Student: How does a small protein hold on to a site where oily side chains on helices lie beside loops and charged groups?

Tutor: It has to cover the oily surface without leaving polar groups buried and unpaired. Here that site belongs to a Helicobacter alpha-1,2-fucosyltransferase, and the binder is a 67-residue minibinder. Every structure is computed, and every effect on binding is a judgement from a predicted interface, with nothing measured.

Student: The target sequence is: MAFKVVQICGGLGNQMFQYAFAKSLQKHSNTPVLLDITSFDWSNRKMQLELFPIDLPYASEKEIAIAKMQHLPKLVREALKCMGFDRVSKEIVFEYEPKLLKPSRLTYFFGYFQDPRYFDAISPLIKQTFTLPPPPENGNNKKKRKNISASLL

The starting binder is: MEIDMRMAGEDSAYMRLRDDDGRIQEIWIAVEGGRLERYEAEYDEDDEEDEDFPFGIPFSPYRRVER

Here is the predicted structure of the unmutated complex.
């Protein structure tokens, strides 16, 4: 069974959107999805998703190379791309593209995917993932949370 | 069940959730010193911020309001 890889990069919000997209991709395509967290090796940003109970595995360097078609000789890869068999999706126009979630030949996904429609179908799962802890065991924090209008903000 | 999610800075994010009954939950999440910090509000949709705003003063959600 083929697998797919989604890049994680950027700040916390970017990472959360990318994870939600990856989880939705797993569910809609019925395909294993791995996270490429190697961008943080070259950036001053930090991988912060582990603070949440995420349940997608990280892709190895070999899996990333396979997903990007970089395990193939350059001439073969370019020939396949010219024939319409490119496996890499790059988000160029920041618009909702629901076709990305359907089963396809695409195996590497580069984008921010900043549209909640990508994960509407799994909203309860996404809510559960990102609402972990700290619980409101501290009474003082409840005062800050309760009855304060978001419009203050 | 709807989720709106937005970036709120490099190490912070915002979520607004609305369930089928019209309950709204807003959650601000930030990472500080390797830990998650959370600020949340919960209310019914009918009590929207703009409809009947008792304080009328917009503050940053990160302002520390004490006792």
């Amino acid at each position: 069974m083929a697998f797919k890889v989604v890049q994680i990069c950027g700040g916390l919000g970017n990472q959360m959107f990318q994870y939600a997209f990856a989880k939705s991709l797993q569910k809609h395509s019925n395909t294993p999805v791995l996270l490429d967290i190697t961008s943080f090796d070259w950036s001053n940003r930090k991988m912060q998703l582990e603070l949440f109970p995420i349940d997608l595995p990280y892709a190895s360097e070999k899996e990333i190379a396979i997903a990007k078609m970089q395990h193939l000789p350059k001439l073969v890869r370019e020939a396949l791309k010219c024939m319409g068999f490119d496996r890499v999706s790059k988000e160029i126009v920041f618009e909702y593209e629901p076709k990305l979630l359907k089963p396809s030949r695409l195996t590497y996904f580069f984008g921010y995917f900043q549209d909640p429609r990508y994960f509407d179908a799994i909203s309860p799962l996404i809510k559960q993932t990102f609402t972990l802890p700290p619980p409101p065991e501290n009474g003082n924090n409840k005062k800050k949370r309760k009855n304060i209008s978001a419009s203050l903000l | 069940m709807e989720i709106d999610m937005r970036m709120a800075g490099e190490d912070s994010a915002y979520m607004r959730l609305r369930d089928d009954d019209g309950r709204i939950q807003e959650i601000w999440i930030a990472v500080e010193g390797g830990r998650l910090e959370r600020y949340e509000a919960e209310y019914d949709e009918d009590d929207e911020e703009d409809e009947d705003f008792p304080f009328g003063i917009p503050f940053s959600p990160y302002r520390r309001v004490e006792r």

What does Leu36Ile, in the binder's fourth strand, do?

Tutor: It ranks lower, so leucine stays. Isoleucine branches closer to the backbone, but neither design has a reliable placement on the target, so contacts cannot explain the loss.

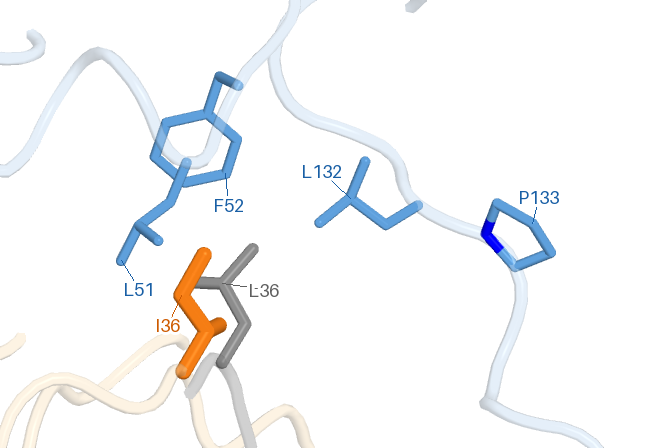
Leu36Ile near the target's Leu51, Phe52 and Leu132, with the old side chain gray, the new one orange and target residues blue. Only one of the repeated predictions is pictured each time, with dashes for its possible hydrogen bonds; the text counts only contacts that most of the models share.

Student: And Arg38Gln, on the same strand?

Tutor: The modelled interaction gets stronger, making this the best design so far. The binder now settles into a defined position, with Gln38 lying against the target's Leu132 and hydrogen bonding to its backbone. A shorter, neutral amide plausibly suits that exposed backbone better than a long, charged arginine.

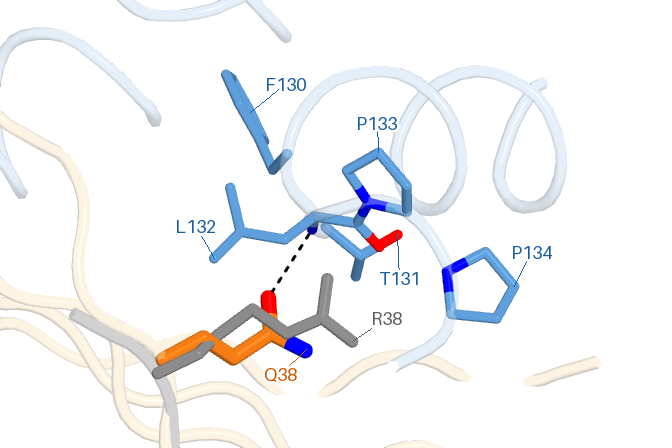
Arg38Gln beside target residues Phe130 through Pro134.

Student: What about Ala13Val with Gly33Asp?

Tutor: A predicted gain, and both are kept. In strand 2, valine meets the target's Met16 as alanine did, but offers more oily surface. Loop position 33 has no consistent contact either way. The binder shifts: its Met15 trades the target's Phe130 for Thr131, and its Asp11 loses a hydrogen bond to the target's Gln48. Valine is the likelier contributor, though neither edit is isolated.

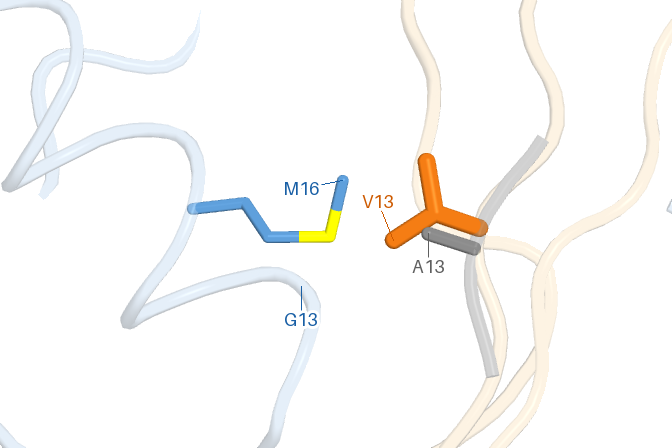
Ala13Val next to the target's Gly13 and Met16.

Student: What happens with Pro61Gly?

Tutor: It ranks higher and is carried forward. Neither residue holds a contact from this loop, so contacts don't explain it. Glycine frees the backbone, which may allow the accompanying change in how the binder sits.

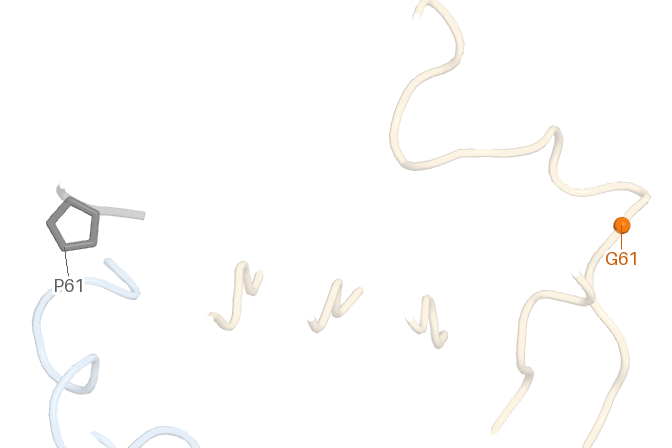
Pro61Gly, with the old binder laid onto the new pose and no target residue close enough to draw.

Student: How do Met1Leu, Glu10Asp and Asp11Arg fare together?

Tutor: The modelled interaction weakens, and they are dropped. Leu1 keeps methionine's contacts with the target's Ser123 and Lys127, adding Pro124 and a backbone hydrogen bond to Ser123. The shorter Asp10 keeps the salt bridge to the target's Arg45, but loses the packing against it and a backbone hydrogen bond with Leu12. Arg11, like the aspartate, only grazes the target. As the binder moves, its Val13 reaches the target's Leu12 and its Met7 leaves Phe17. The losses may outweigh the additions.

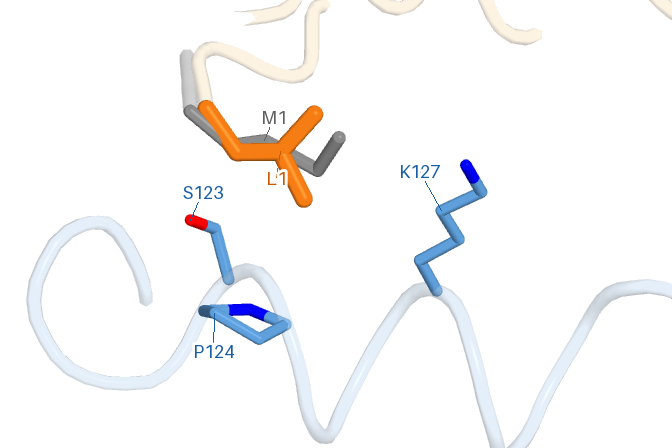
Met1Leu beside the target's Ser123, Pro124 and Lys127.

Student: And Tyr62Phe alone?

Tutor: The ranking is essentially unchanged, so tyrosine stays. This loop residue goes from no lasting contact to a backbone hydrogen bond with the target's Lys146. Neither that bond nor the missing hydroxyl seems to matter much.

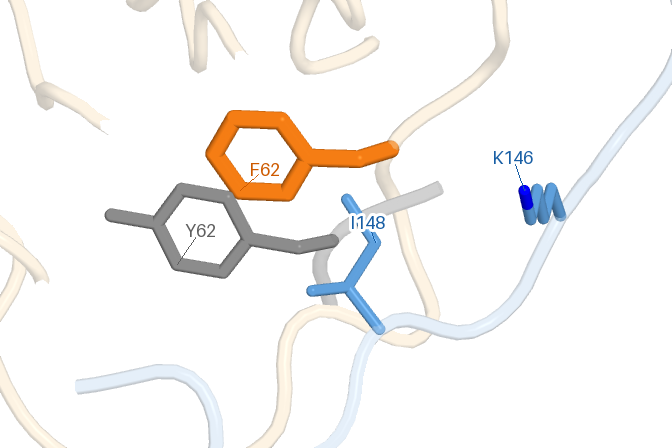
Tyr62Phe near the target's Lys146 and Ile148.

Student: What of Met5Trp with Arg35Glu?

Tutor: A large predicted loss, with no dependable binding position left. Met5, in strand 1, nestles among the target's Met16, Phe17, Phe119 and Phe130, where rigid tryptophan may be too bulky. Arg35 has no regular contact, but reversing its charge could also contribute.

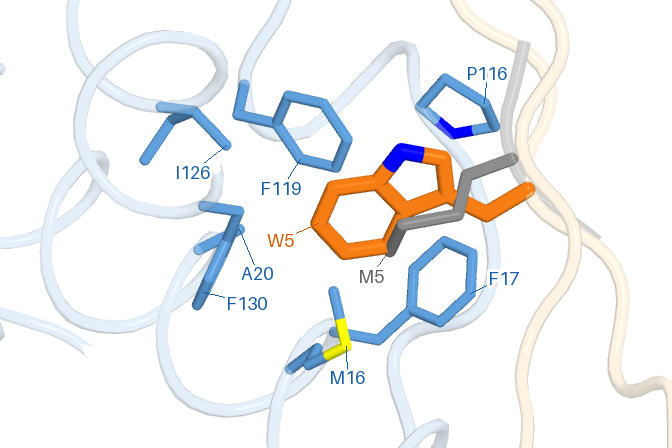
Met5Trp among the target's Met16, Phe17, Phe119 and Phe130.

Student: How about Ile29Tyr and Gly34Ile?

Tutor: That variant ranks far lower and cannot be placed reliably. Ile29, in strand 3, rests on the target's Phe52 and Phe130, and tyrosine brings bulk and a hydroxyl to that oily surface. Gly34 only brushes the target's Leu51, but its loop may need glycine to turn. Either edit could be responsible.

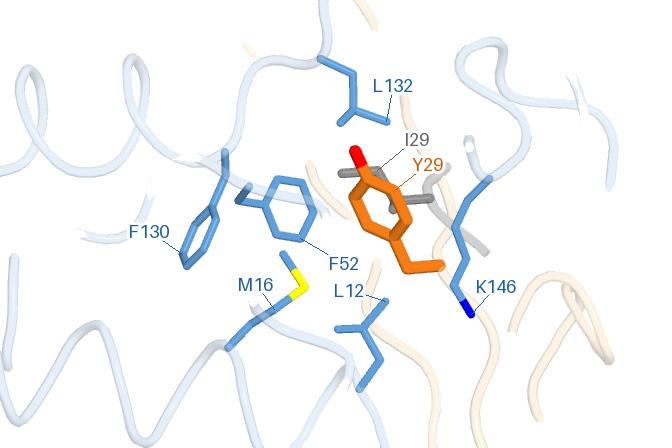
Ile29Tyr near the target's Leu12, Met16, Phe52 and Phe130.

Student: What comes of Met7Asn, Leu36Met and Glu40Gln?

Tutor: The modelled interaction strengthens, and all three join the best design so far. Met36 keeps leucine's contacts with the target's Leu51 and Phe52 and also reaches Leu132. Gln40 hydrogen bonds to the Leu132 backbone, where glutamate only skimmed the target's Lys146; an amide can donate a hydrogen bond, which a carboxylate cannot. Asn7 stays against the target's Gly13 but gives up Phe17 and Gln114.

The binder also shifts. Its Met1 backbone and Gln25 gain hydrogen bonds to the target's Ser123 and Lys127 respectively, and its Val13 meets Leu12. A better fit around Leu132 is a reasonable inference, but the credit belongs to the set.

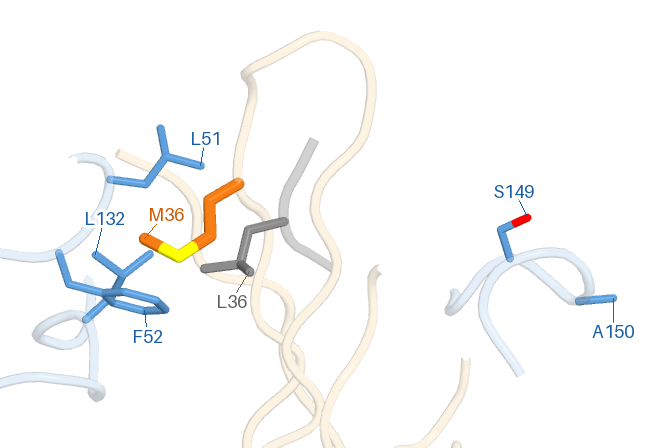
Leu36Met beside the target's Leu51, Phe52 and Leu132.

Student: And Glu10Asp with Asp11Gln and Arg63Ala?

Tutor: They rank lower and are left behind. Asp10 retains the salt bridge to the target's Arg45 and gains a backbone hydrogen bond with Leu12, but again stops packing against Arg45. Gln11 turns a glancing contact into a hydrogen bond with the target's Gln48, while Ala63 loses arginine's slight touch on Pro134 and Pro135. In the shifted binder, Asn7 bonds to the target's Gln114, but Val65 and Arg67 leave Leu132. New hydrogen bonds apparently don't repay the lost packing.

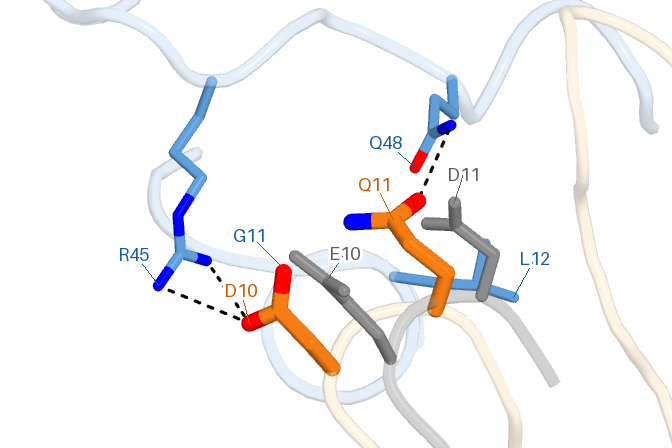
Glu10Asp and Asp11Gln near the target's Leu12, Arg45 and Gln48.

Student: What do Met5Gln and Tyr62Asn do?

Tutor: The modelled interaction gets much weaker, and the placement becomes uncertain. Glutamine is close to methionine in size, but would put a polar amide among the target's phenylalanines. Tyr62 has no stable contact, so position 5 is the stronger suspect.

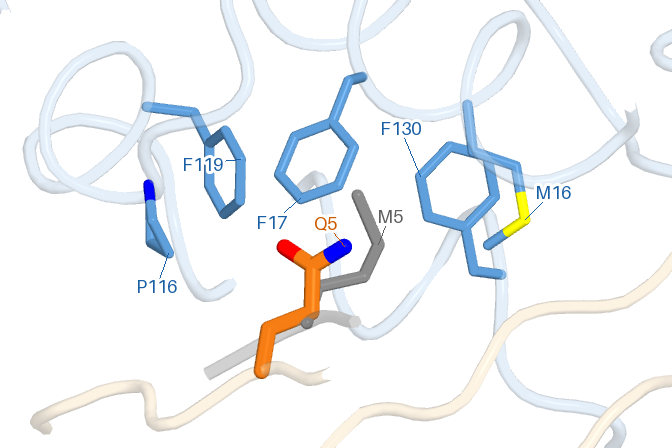
Met5Gln, laid onto the earlier design's pose, among the target's Met16, Phe17, Phe119 and Phe130.

Student: And Arg6Phe with Ile27Val?

Tutor: This pair ranks far lower, with no convincing bound arrangement. Ile27, in strand 3, leans on the target's Thr131, and valine is a carbon shorter. Arg6, in strand 1, hardly meets the target's Phe17. Such modest contacts don't explain so large a loss.

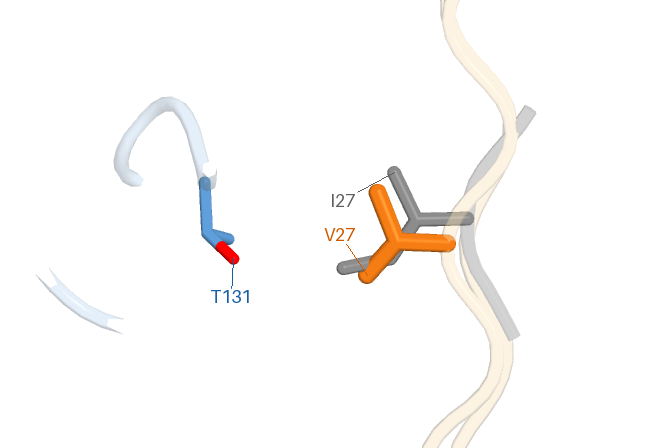
Ile27Val, laid onto the earlier design's pose, beside the target's Thr131.

Student: What about Leu17Lys, Val31Thr and Phe59Met?

Tutor: The predicted loss is large, and the binder has no settled position. Leu17 lies against the target's Lys127, which a lysine could repel. Val31 fits against the target's Leu12, Gln48 and Leu51, where threonine swaps a methyl for a hydroxyl. Phe59 merely grazes the target's Leu153. The added polarity may be at fault, though the edits can't be separated.

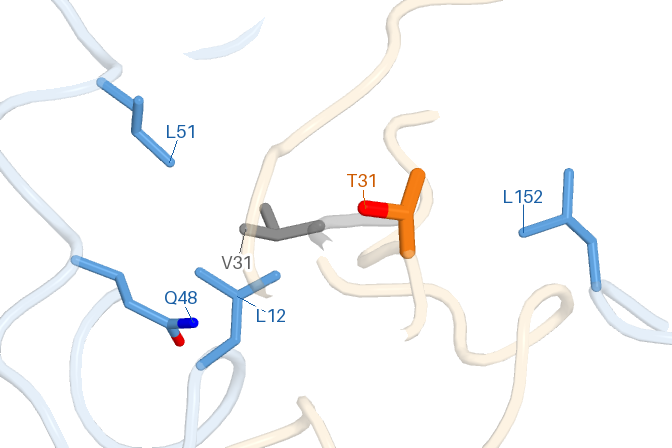
Val31Thr, laid onto the earlier design's pose, near the target's Leu12, Gln48 and Leu51.

Student: How do Met5Asn, Tyr62His and Glu66Ala compare?

Tutor: They rank far below the best design so far, without a trustworthy placement. Tyr62 makes no steady contact and Glu66 just skims the target's Leu132, whereas Asn5 would leave the oily pocket underfilled and polar. Every Met5 replacement fares badly, which suggests both shape and oiliness matter, although each comes with other edits.

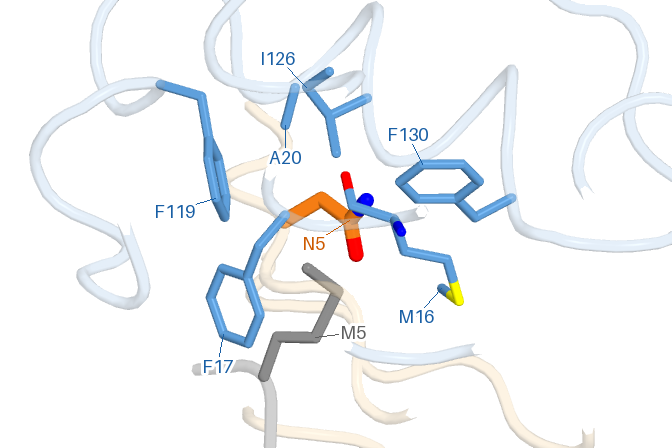
Met5Asn, laid onto the earlier design's pose, among the target's Met16, Phe17, Phe119 and Phe130.

Student: And Met1Gln, Asp11Gly and Phe59Leu?

Tutor: The modelled interaction is far weaker, and no clear binding position emerges. Met1 lies along the target's Ser123 and Lys127, and glutamine may cover them less well. Asp11 and Phe59 touch the target only lightly, but replacing them could alter the binder's loops. The cause remains open.

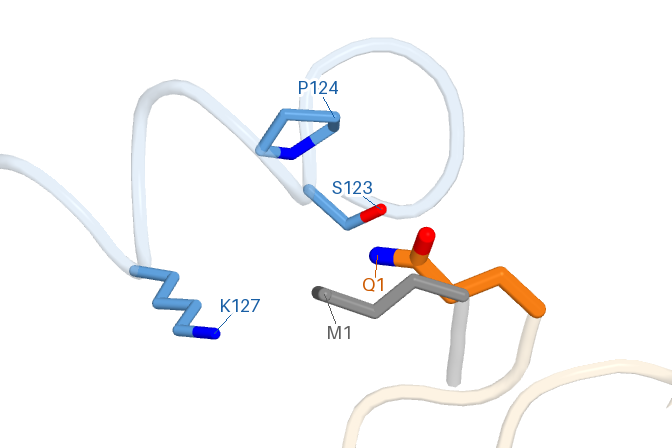
Met1Gln, laid onto the earlier design's pose, beside the target's Ser123, Pro124 and Lys127.

Student: What happens with Asp11Glu, Val31Ile and Tyr39Phe?

Tutor: A predicted loss, so they are not kept. The longer Glu11 reaches the target's Gln48, touching it and forming a hydrogen bond. Ile31 meets the same target residues as valine, and position 39 stays out of regular contact. The binder shifts and its Asn7 leaves the target's Gly13, perhaps because the larger side chains nudge it away.

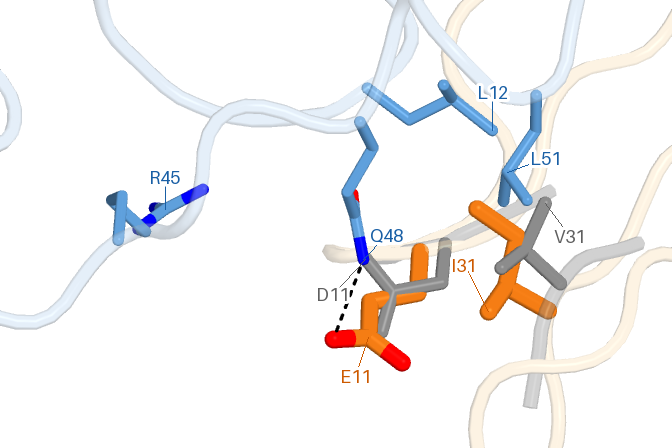
Val31Ile and Asp11Glu near the target's Leu12, Arg45, Gln48 and Leu51.

Student: Which design is best overall?

Tutor: The one combining Arg38Gln, Ala13Val, Gly33Asp, Pro61Gly, Met7Asn, Leu36Met and Glu40Gln. It ranks far above the start and has a confidently predicted interface. Its sequence is: MEIDMRNAGEDSVYMRLRDDDGRIQEIWIAVEDGRMEQYQAEYDEDDEEDEDFPFGIPFSGYRRVER

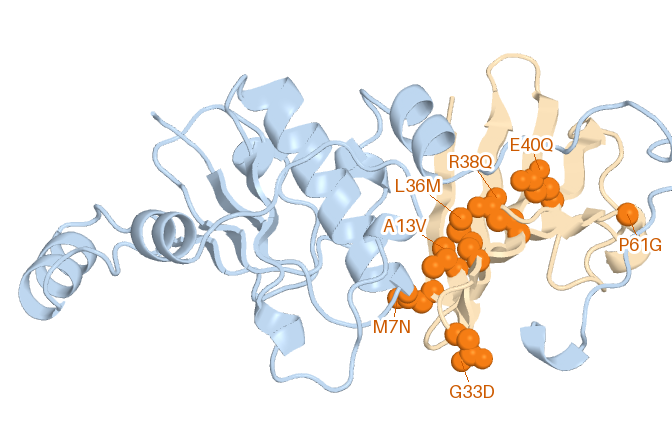
The whole final complex, with the target pale blue, the binder pale orange and side chains that differ from the start as orange spheres.

Student: So what does this target want from a binder?

Tutor: The predictions favor a sheet of oily side chains of moderate size. The binder's Met5 sits among the target's Met16, Phe17, Phe119 and Phe130, flanked by binder residues Ile3, Val13 and Met15. Its Ile29, Val31 and Met36 cover the target's Leu12, Leu51 and Phe52, while Met1 and Leu17 lie along the target's Lys127.

At the edges, they favor neutral amides at binder positions 38 and 40 for the target's Leu132 backbone, and Glu10 for its Arg45. With the caution that most edits come in groups, they argue against bulky aromatics at positions 5 and 29, polar side chains in the oily patch, and trading packing for extra hydrogen bonds at the rim.